Interviewer: The target is the catalytic LigB subunit of an aromatic ring-opening dioxygenase from Pseudonocardiaceae: MIDRVALVPQPPLLVPELVPGVLRETSAVREAAEEAVRWLRGGAGTWLAVGPGDGESCGHYEPWRHGSFVGYGADVRVSLADRDGAVPGDAAADLPLPVLMTGWLRARAGVAEARVEVVDAGSAPEECARVGRRLGRCAERIGLLVLGDGSTRHGQRAPGGPDERAAGFDEMVAAALAEVDVEALGSLDTAEAAELGASGRAPWQVAAGMARSRAVGDAEDDRKWRGEMLYSGAPFGVGYHVAIWERV

The starting binder is a nanobody: QVQLQESGGGLVQAGGSLRLSCAASGSSLGIWLAGWYRQAPGKEREFVATIFNDGDTYYADSVKGRFTISRDNAKNTVYLQMNSLKPEDTAVYYCAVALPGSGSGGLGLQYWGQGTQVTVSS

In silico complex, binder last:
């Protein structure tokens, strides 16, 4: 049963070793993400993460998986579960970013193990909702970690180049995450999200599908959700959102 | 297919200067973010300097006032001007870049050069 959701961005800048120590703007989003995942740990000792991918990277990642951020510039080693001793030197460098980030976040929060579902970033809204409904029927007490970034097109600094639609897109996303507006999240357009470089569209639609579903083992349970936004901004031209959802 | 070619390293006496260059090829996309890092023998790689596509720069404290990062967008090239060099600046210097649309969603430097040796004699 899922009673808590943390929705966080997945940029490598969350990992201090990967960013110059002089970029103070990274501390605000990092602290918000850490607060969200510490709160998520308080509801369950095991996580399921959902994050975006493409092609062969899509699928299920079991707790025995481990990897490294070496492809992003530093050999920061991570695992999806607690380990005795160091992560092996042959850790898989090609693990998808959501898997690496889940390993990093779970260790920071003190969660013993996590699993990751990497969903195709281009998945249709209908398929995302279907995946979410399956998660909502889960009887296991588990924290849901939702990984995804907003538009990469905020202003002149943006890695995707500027697009005037980026501000309105991420403003609407922030409002929907804050209020658990599952209808607004479900209506996000696949083509527009792709054009704006927003990797979070499919994971957010999975989360919305989960929030609509009934919890297994308590058919009379109220499905109401309360949301709280911890951070929303675009400090480097990429929209980052940190939110938490709690079943009430 | 993206390739980074570093040049300009070598041997120099303390107090001297060197200019490192890093040219990016193999992509029609311009450099969004670039940085220089260095690694001395037996030490971890450390940050030196970063430059954004809008020209904003950041430096490690150990090099502020001595090193200058710059870029030439027309040539897809990033430079590191190193002045007042000290023996402690001896290291392999690595160029790293991020290109637009690289899929990282943030400040992840995704392309790295093979490095150029800088040796500062006393």
């Amino acid at each position: 049963m899922i009673d808590r959701v943390a929705l966080v961005p997945q940029p490598p800048l969350l990992v201090p070793e990967l960013v110059p120590g002089v970029l103070r703007e990274t501390s605000a989003v990092r602290e918000a993400a850490e607060e969200a995942v510490r709160w998520l740990r308080g509801g369950a000792g095991t996580w399921l993460a959902v994050g975006p991918g493409d092609g062969e990277s899509c699928g299920h990642y079991e707790p025995w998986r481990h990897g490294s951020f070496v492809g992003y510039g530093a050999d920061v080693r991570v695992s999806l579960a607690d380990r005795d001793g160091a992560v092996p030197g042959d850790a898989a460098a090609d693990l998808p970013l959501p898997v690496l980030m889940t390993g990093w976040l779970r260790a920071r929060a003190g969660v013993a193990e996590a699993r990751v579902e990497v969903v195709d970033a281009g998945s249709a809204p209908e398929e995302c909702a279907r995946v979410g409904r399956r998660l909502g029927r889960c009887a296991e007490r588990i924290g849901l970690l939702v990984l995804g970034d907003g538009s990469t097109r905020h202003g002149q600094r943006a890695p995707g180049g500027p697009d005037e639609r980026a501000a309105g897109f991420d403003e609407m996303v922030a409002a929907a995450l804050a209020e658990v507006d599952v209808e607004a999240l479900g209506s996000l357009d696949t083509a527009e999200a792709a054009e704006l470089g927003a990797s979070g569209r499919a994971p957010w639609q999975v989360a919305a599908g989960m929030a609509r579903s009934r919890a297994v083992g308590d058919a009379e349970d109220d499905r109401k959700w309360r949301g709280e936004m911890l951070y929303s901004g675009a400090p480097f031209g990429v929209g980052y959102h940190v939110a938490i959802w709690e079943r009430v | 297919q993206v390739q980074l070619q570093e040049s300009g390293g070598g041997l120099v006496q303390a107090g001297g200067s060197l200019r490192l260059s890093c040219a990016a090829s193999g992509s029609s996309l311009g450099i969004w973010l670039a940085g220089w890092y260095r690694q001395a023998p037996g030490k971890e790689r450390e940050f030196v300097a970063t430059i954004f596509n809008d020209g904003d720069t950041y430096y490690a404290d150990s090099v502020k006032g001595r090193f200058t990062i710059s870029r030439d967008n027309a040539k897809n090239t990033v430079y590191l001007q190193m002045n007042s060099l000290k023996p402690e600046d001896t290291a392999v210097y690595y160029c790293a870049v991020a290109l637009p649309g690289s899929g990282s969603g943030g400040l992840g430097l995704q392309y790295w050069g093979q490095g150029t040796q800088v040796t500062v004699s006393s």

What is the site like?

Designer: It is mostly loops, offering hydrophobic residues such as Leu13, Val22, Pro159 and Phe236 alongside the charged Glu25 and Arg157. All structures and binding effects here are computed, not measured. Numbering runs sequentially along each chain, not by an antibody scheme. Each round modifies the parent, the best design so far, beginning with a nanobody that has no reliable pose.

Interviewer: What do N53R in CDR2 and L109F in CDR3 do?

Designer: They are expected to help, and both carry forward. A pose emerges in which binder Arg53 lies against target Pro159 and hydrogen bonds to the backbone of Ala158 and Pro159. Arginine's reach may suit those carbonyls. Binder Phe109 only grazes target Gly71, Tyr72 and Gly73, but either change could account for the gain.

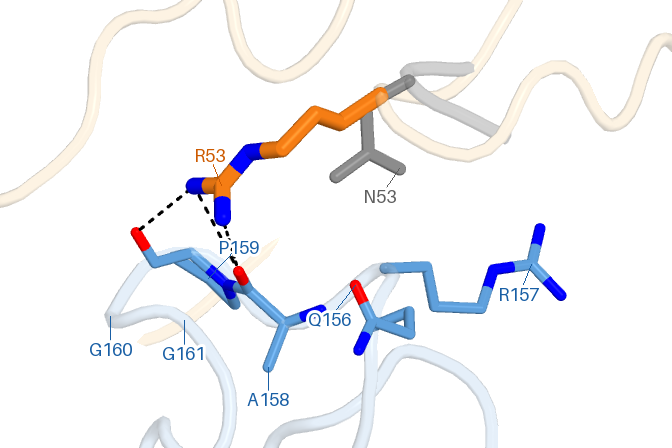
N53R is shown by target residues Gln156 to Gly161, with the old side chain gray, the new one orange and the target blue. Here and below, any dashes link polar atoms that lie close in one sampled model; the discussion ignores those that don't recur across predictions.

Interviewer: What about Y58Q, G105Y, G108R and F109L?

Designer: That set is expected to hurt, and the pose becomes uncertain. In the parent, Tyr58 rests on target Leu23, the Gly105 backbone hydrogen bonds to target Tyr240, and Gly108 brushes target Pro12. Large side chains at those glycines may crowd CDR3, though two existing aromatic rings also go.

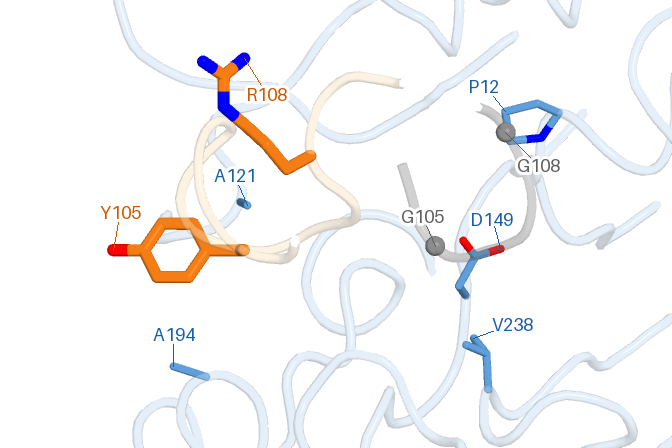
G105Y and G108R are overlaid on the parent's pose near target Pro12, Asp149 and Val238.

Interviewer: And R53N with G105L?

Designer: The pair is predicted to be very damaging, leaving no dependable pose. It removes the arginine that bonds to the target backbone and puts leucine where the binder's own backbone approaches target Tyr240. Lost hydrogen bonds, crowding or both could be responsible.

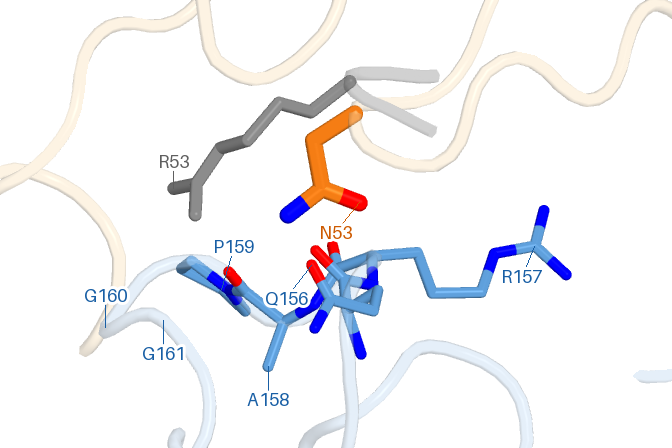
R53N is placed on the parent's pose beside target Ala158 and Pro159.

Interviewer: How do D54N and D56N fare?

Designer: They are expected to hurt badly. The parent's Asp54 sits against target Gln156 and Arg157, and its Asp56 forms a salt bridge with that arginine. Asparagines keep the size but drop the charge, and no clear pose remains, suggesting that some negative charge is useful here.

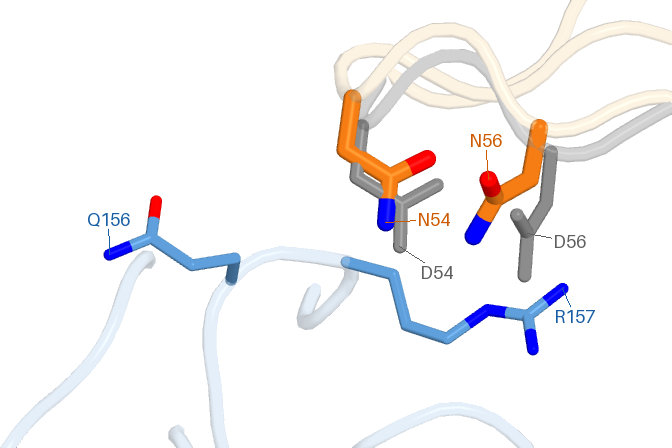
D54N and D56N appear on the parent's pose with target Gln156 and Arg157.

Interviewer: Suppose the changes are W32Y, R53N, G105L and G106F.

Designer: Together they are predicted to be highly damaging, with no settled pose. Binder Trp32, in CDR1, had rested on target Pro159, while binder Gly106 skimmed target Pro11, Val238 and Tyr240. Phenylalanine might not fit there, but R53N and G105L already fare very poorly without the other two.

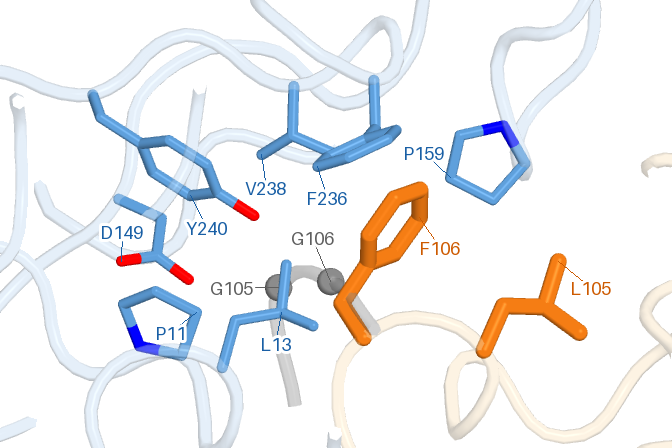
G106F and G105L are shown among target Pro11, Leu13, Val238 and Tyr240.

Interviewer: What happens with D54Q and Y58F?

Designer: This round is expected to hurt greatly, and the binder cannot be placed reliably. Glutamine removes a charge beside target Arg157, while phenylalanine keeps the ring that met target Leu23 but lacks the hydroxyl. Either polar group may matter.

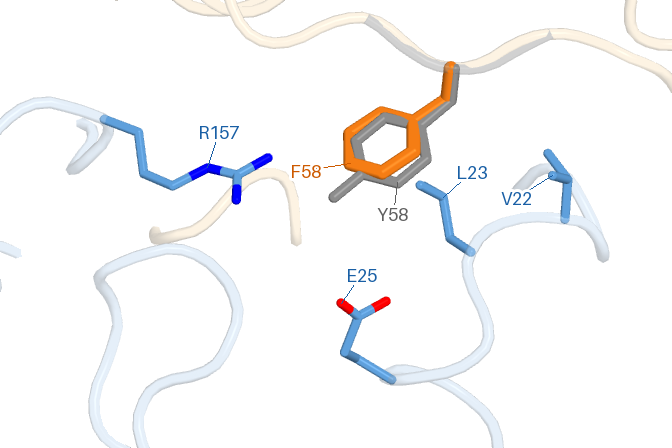
Y58F is overlaid on the parent's pose near target Val22, Leu23, Glu25 and Arg157.

Interviewer: And F52W with D54P?

Designer: They are predicted to be severely damaging, with no convincing pose. The parent's Phe52 fits against target Arg157 and Phe236, where tryptophan may be too large. Proline both removes the binder's Asp54 charge and restricts the CDR2 backbone.

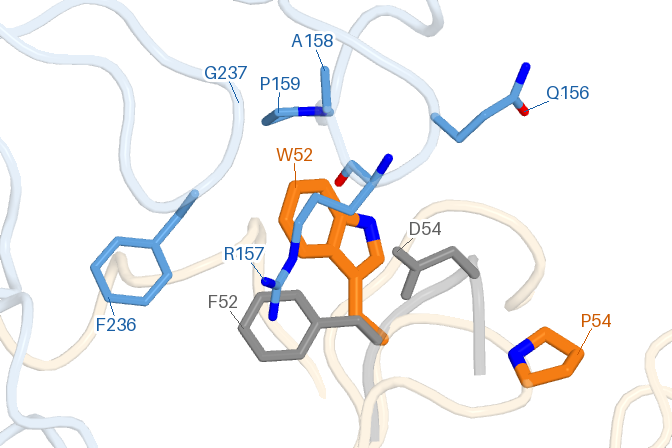
F52W and D54P sit on the parent's pose by target Gln156, Arg157 and Phe236.

Interviewer: What of Y58W and F109H?

Designer: These are expected to hurt, and the placement is again unclear. A larger ring replaces the one on target Leu23, and a more polar ring replaces the one grazing target Tyr72. Keeping both positions aromatic is apparently not enough.

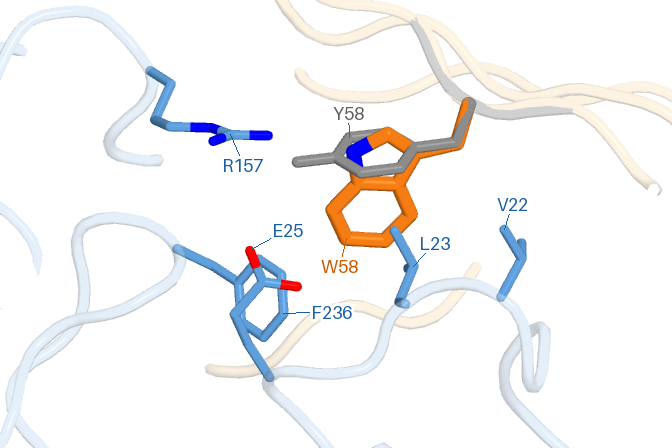
Y58W is laid onto the parent's pose near target Val22, Leu23 and Glu25.

Interviewer: How about F52H and D54Q?

Designer: That combination is predicted to be very damaging and yields no trustworthy pose. Histidine offers target Phe236 less hydrophobic surface, and glutamine offers target Arg157 no charge. Binder Asp54 looks important, although it has only changed alongside other residues.

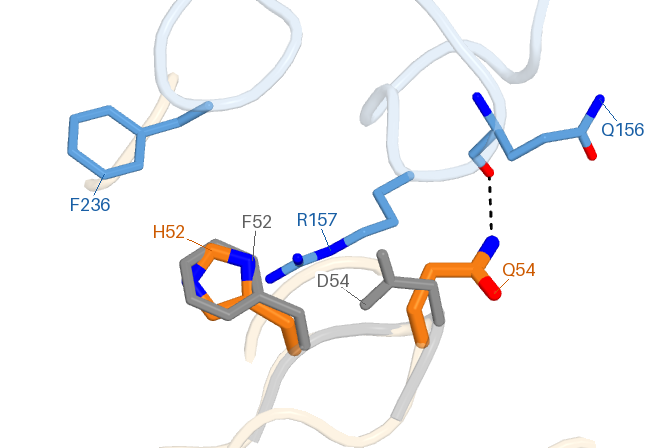
D54Q and F52H are shown with target Gln156, Arg157 and Phe236.

Interviewer: What follows from Y58L, Y59S, L107K and F109L?

Designer: They are expected to hurt severely, leaving the pose unresolved. The parent's Leu107 nestles against target Leu13, Leu23 and Phe236, with a hydrogen bond between its backbone and that of Leu13. Burying lysine there is probably costly. The other changes remove rings that touched target Leu23 and, lightly, Val22 and Tyr72.

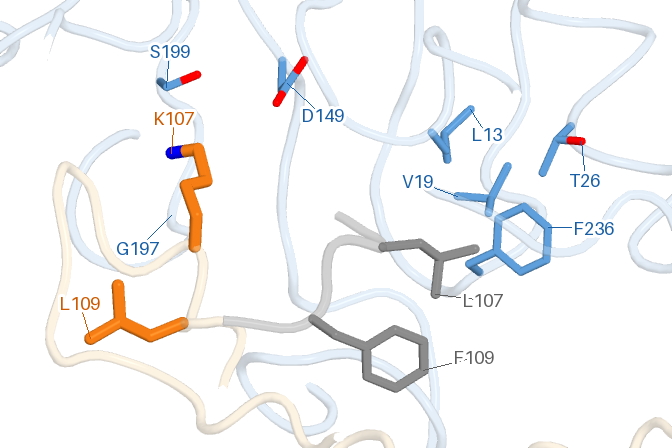
L107K and F109L are overlaid on the parent's pose near target Leu13, Val19 and Phe236.

Interviewer: And D56W with L107Y?

Designer: They are predicted to be tolerated, with no real gain, so the parent stays. Binder Trp56 lies against target Arg157 in place of the salt bridge. Binder Tyr107 keeps target Leu13 and Phe236 and reaches Val19 and Val22, giving up Leu23 and the backbone bond. So the charge at 56 seems dispensable, and 107 can take another large, mostly hydrophobic residue.

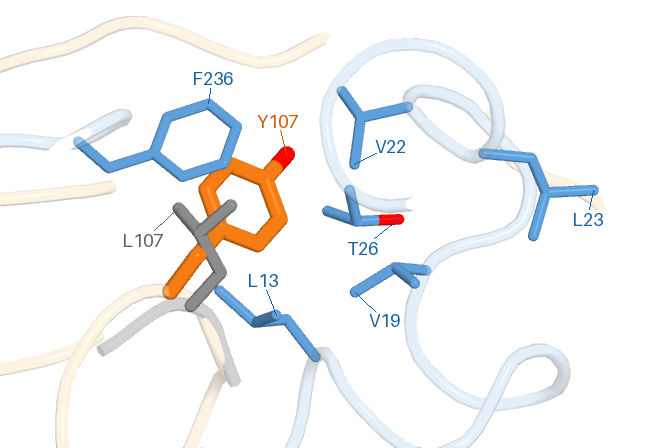
L107Y is shown among target Leu13, Val19, Val22 and Phe236.

Interviewer: What do W32A, D56S, P100E and G101Y do?

Designer: They are predicted to be advantageous, and all four enter the parent. Binder Ala32 still meets target Pro159, and binder Glu100 presses on it where proline only grazed. Binder Tyr101 contacts target Thr152 and Pro159, whereas glycine had no steady partner. Binder Ser56 replaces the salt bridge to target Arg157 with a hydrogen bond.

The pose also shifts. Binder Tyr37 gains a hydrogen bond to the backbone of target Leu18, Phe47 moves from target Val22 to Gly21, Phe52 picks up target Val22, and Tyr58 leaves target Leu23. Fuller packing around target Pro159 may contribute, but no single change can be credited.

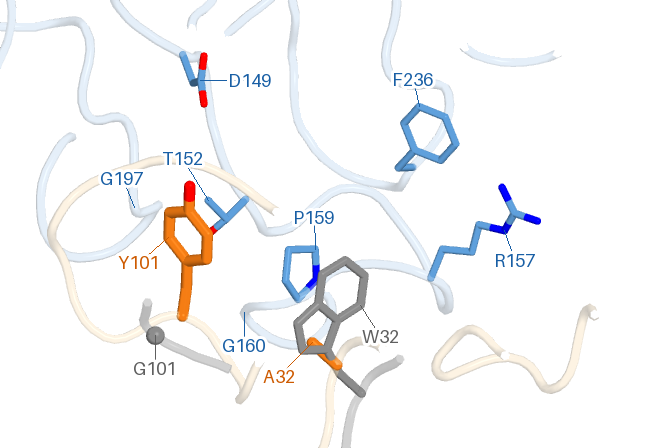
W32A and G101Y are shown near target Thr152, Arg157 and Pro159.

Interviewer: What about L29G in CDR1 and A98G in CDR3?

Designer: The pair is expected to help and is carried forward. Neither position has a steady target contact before or after, so the contacts do not explain the gain.

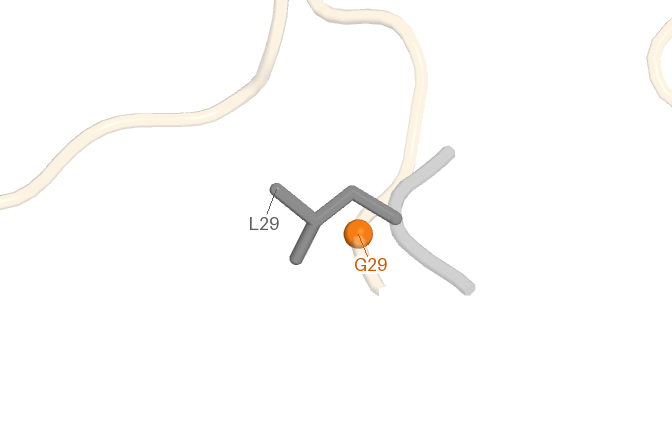
L29G is shown with no target residue close enough to draw.

Interviewer: How do Y58E and G103I turn out?

Designer: They are predicted to be highly damaging, with no reliable pose. In this parent, Tyr58 lies against target Gly21, Val22, Glu25 and Arg157, hydrogen bonding to the last two. Glutamate loses the ring and may repel Glu25. Binder Gly103 only brushes target Ser199, but isoleucine could strain the loop.

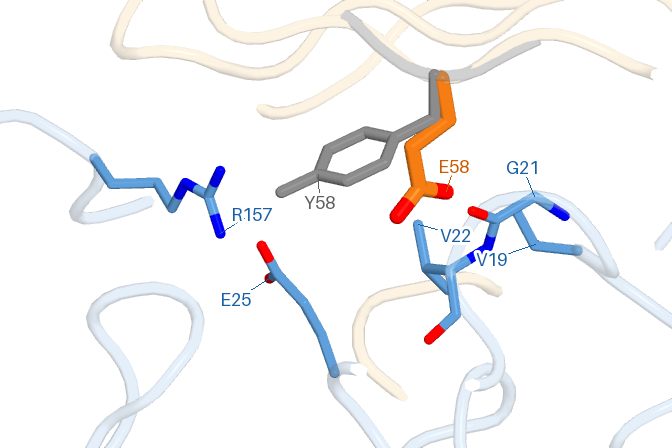
Y58E is placed on the parent's pose by target Gly21, Val22, Glu25 and Arg157.

Interviewer: And A32D, R53N, D54N and G105L?

Designer: That set is expected to hurt greatly, and the binder adopts a different pose. Its residue 32 loses target Pro159, and 53 loses what had become only light contact with that loop. Binder Asn54 lies on target Gly21, whereas aspartate had a salt bridge to target Arg157. Binder Leu105 meets target Phe236, whereas glycine skimmed target Gln10, Leu97, Asp149 and Ser199. The new contacts apparently fail to compensate.

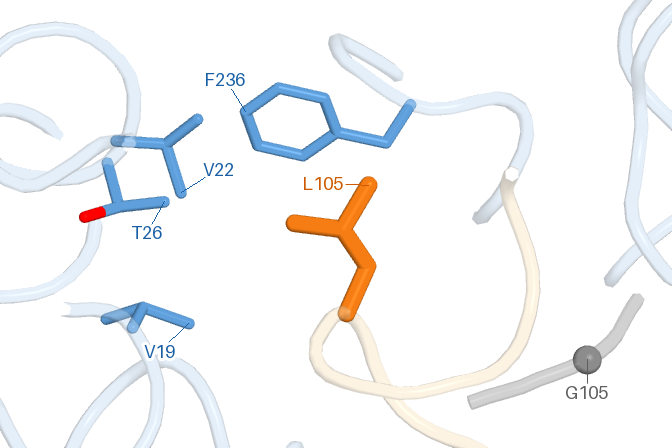
G105L is shown near target Val19, Val22 and Phe236, with the parent laid onto the new pose.

Interviewer: What happens with Y58T and S102W?

Designer: They are predicted to be very damaging, and no firm pose emerges. Threonine is probably too short to span target Glu25 and Arg157 as tyrosine does. Tryptophan also adds bulk where binder Ser102 just reaches target Ala194 and Gly197.

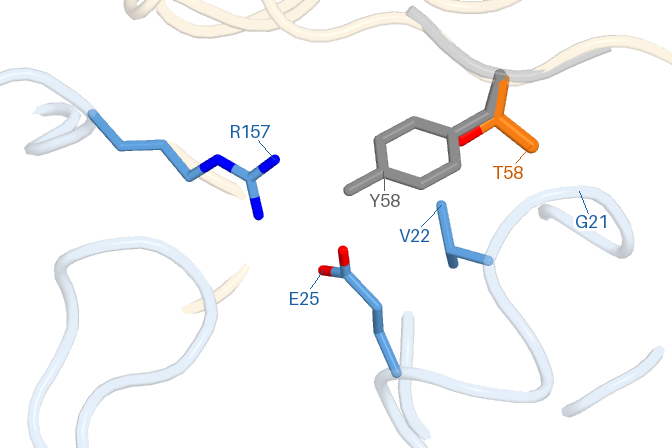
Y58T is overlaid on the parent's pose beside target Gly21, Val22, Glu25 and Arg157.

Interviewer: And Y58A with L107N?

Designer: Those are expected to hurt badly, leaving the placement uncertain. Alanine strips away the binder's Tyr58 ring and hydroxyl. Asparagine puts a polar amide where the parent's Leu107 meets target Leu13, Pro159 and Phe236, a likely mismatch for that hydrophobic patch.

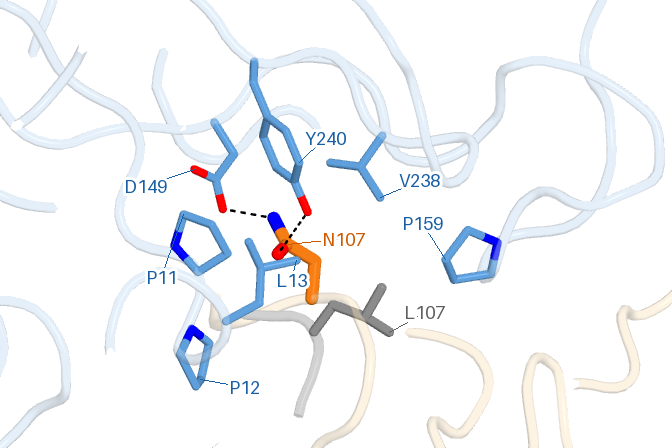
L107N is laid onto the parent's pose near target Pro11, Leu13 and Pro159.

Interviewer: Which design is best overall?

Designer: The one carrying L29G, W32A, N53R, D56S, A98G, P100E, G101Y and L109F: QVQLQESGGGLVQAGGSLRLSCAASGSSGGIALAGWYRQAPGKEREFVATIFRDGSTYYADSVKGRFTISRDNAKNTVYLQMNSLKPEDTAVYYCAVGLEYSGSGGLGFQYWGQGTQVTVSS

It is predicted to be far better than the start, with moderate confidence in the modelled interface.

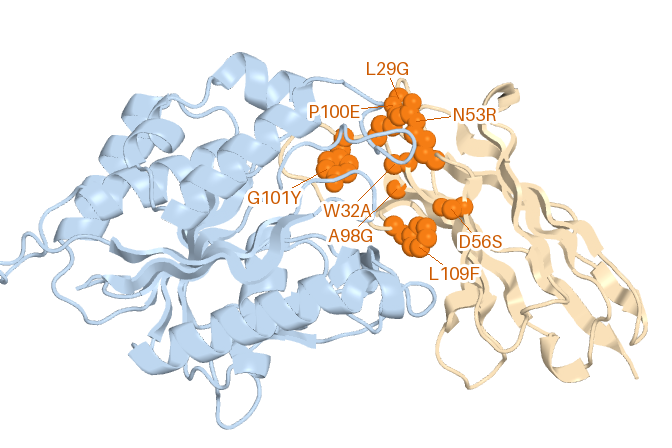
The final complex has the target pale blue, the binder pale orange and side chains that differ from the start as orange spheres.

Interviewer: So what does this target want from a binder?

Designer: The predictions favor a CDR2 that surrounds target Arg157: phenylalanine at 52, aspartate at 54 for the salt bridge, and tyrosine at 58, which also bonds to target Glu25. Position 56 is more permissive, with serine supplying a hydrogen bond.

They also favor enclosing target Pro159 with binder Ala32, Glu100 and Tyr101, and placing leucine or tyrosine at 107 against target Leu13 and Phe236. Binder Arg53 and Phe109 are favored as a pair, the latter ending up on target Val19, as are glycines at 29 and 98. The framework takes part too, with Tyr37 and Phe47 along target Leu18 to Gly21, and Trp112 on target Gly71 to Gly73.

They disfavor removing the charge at 54, replacing the binder's Phe52 or Tyr58, putting lysine or asparagine at 107, and adding bulk at 102, 103, 105, 106 or 108. Because every round combines changes, each of these preferences remains an inference.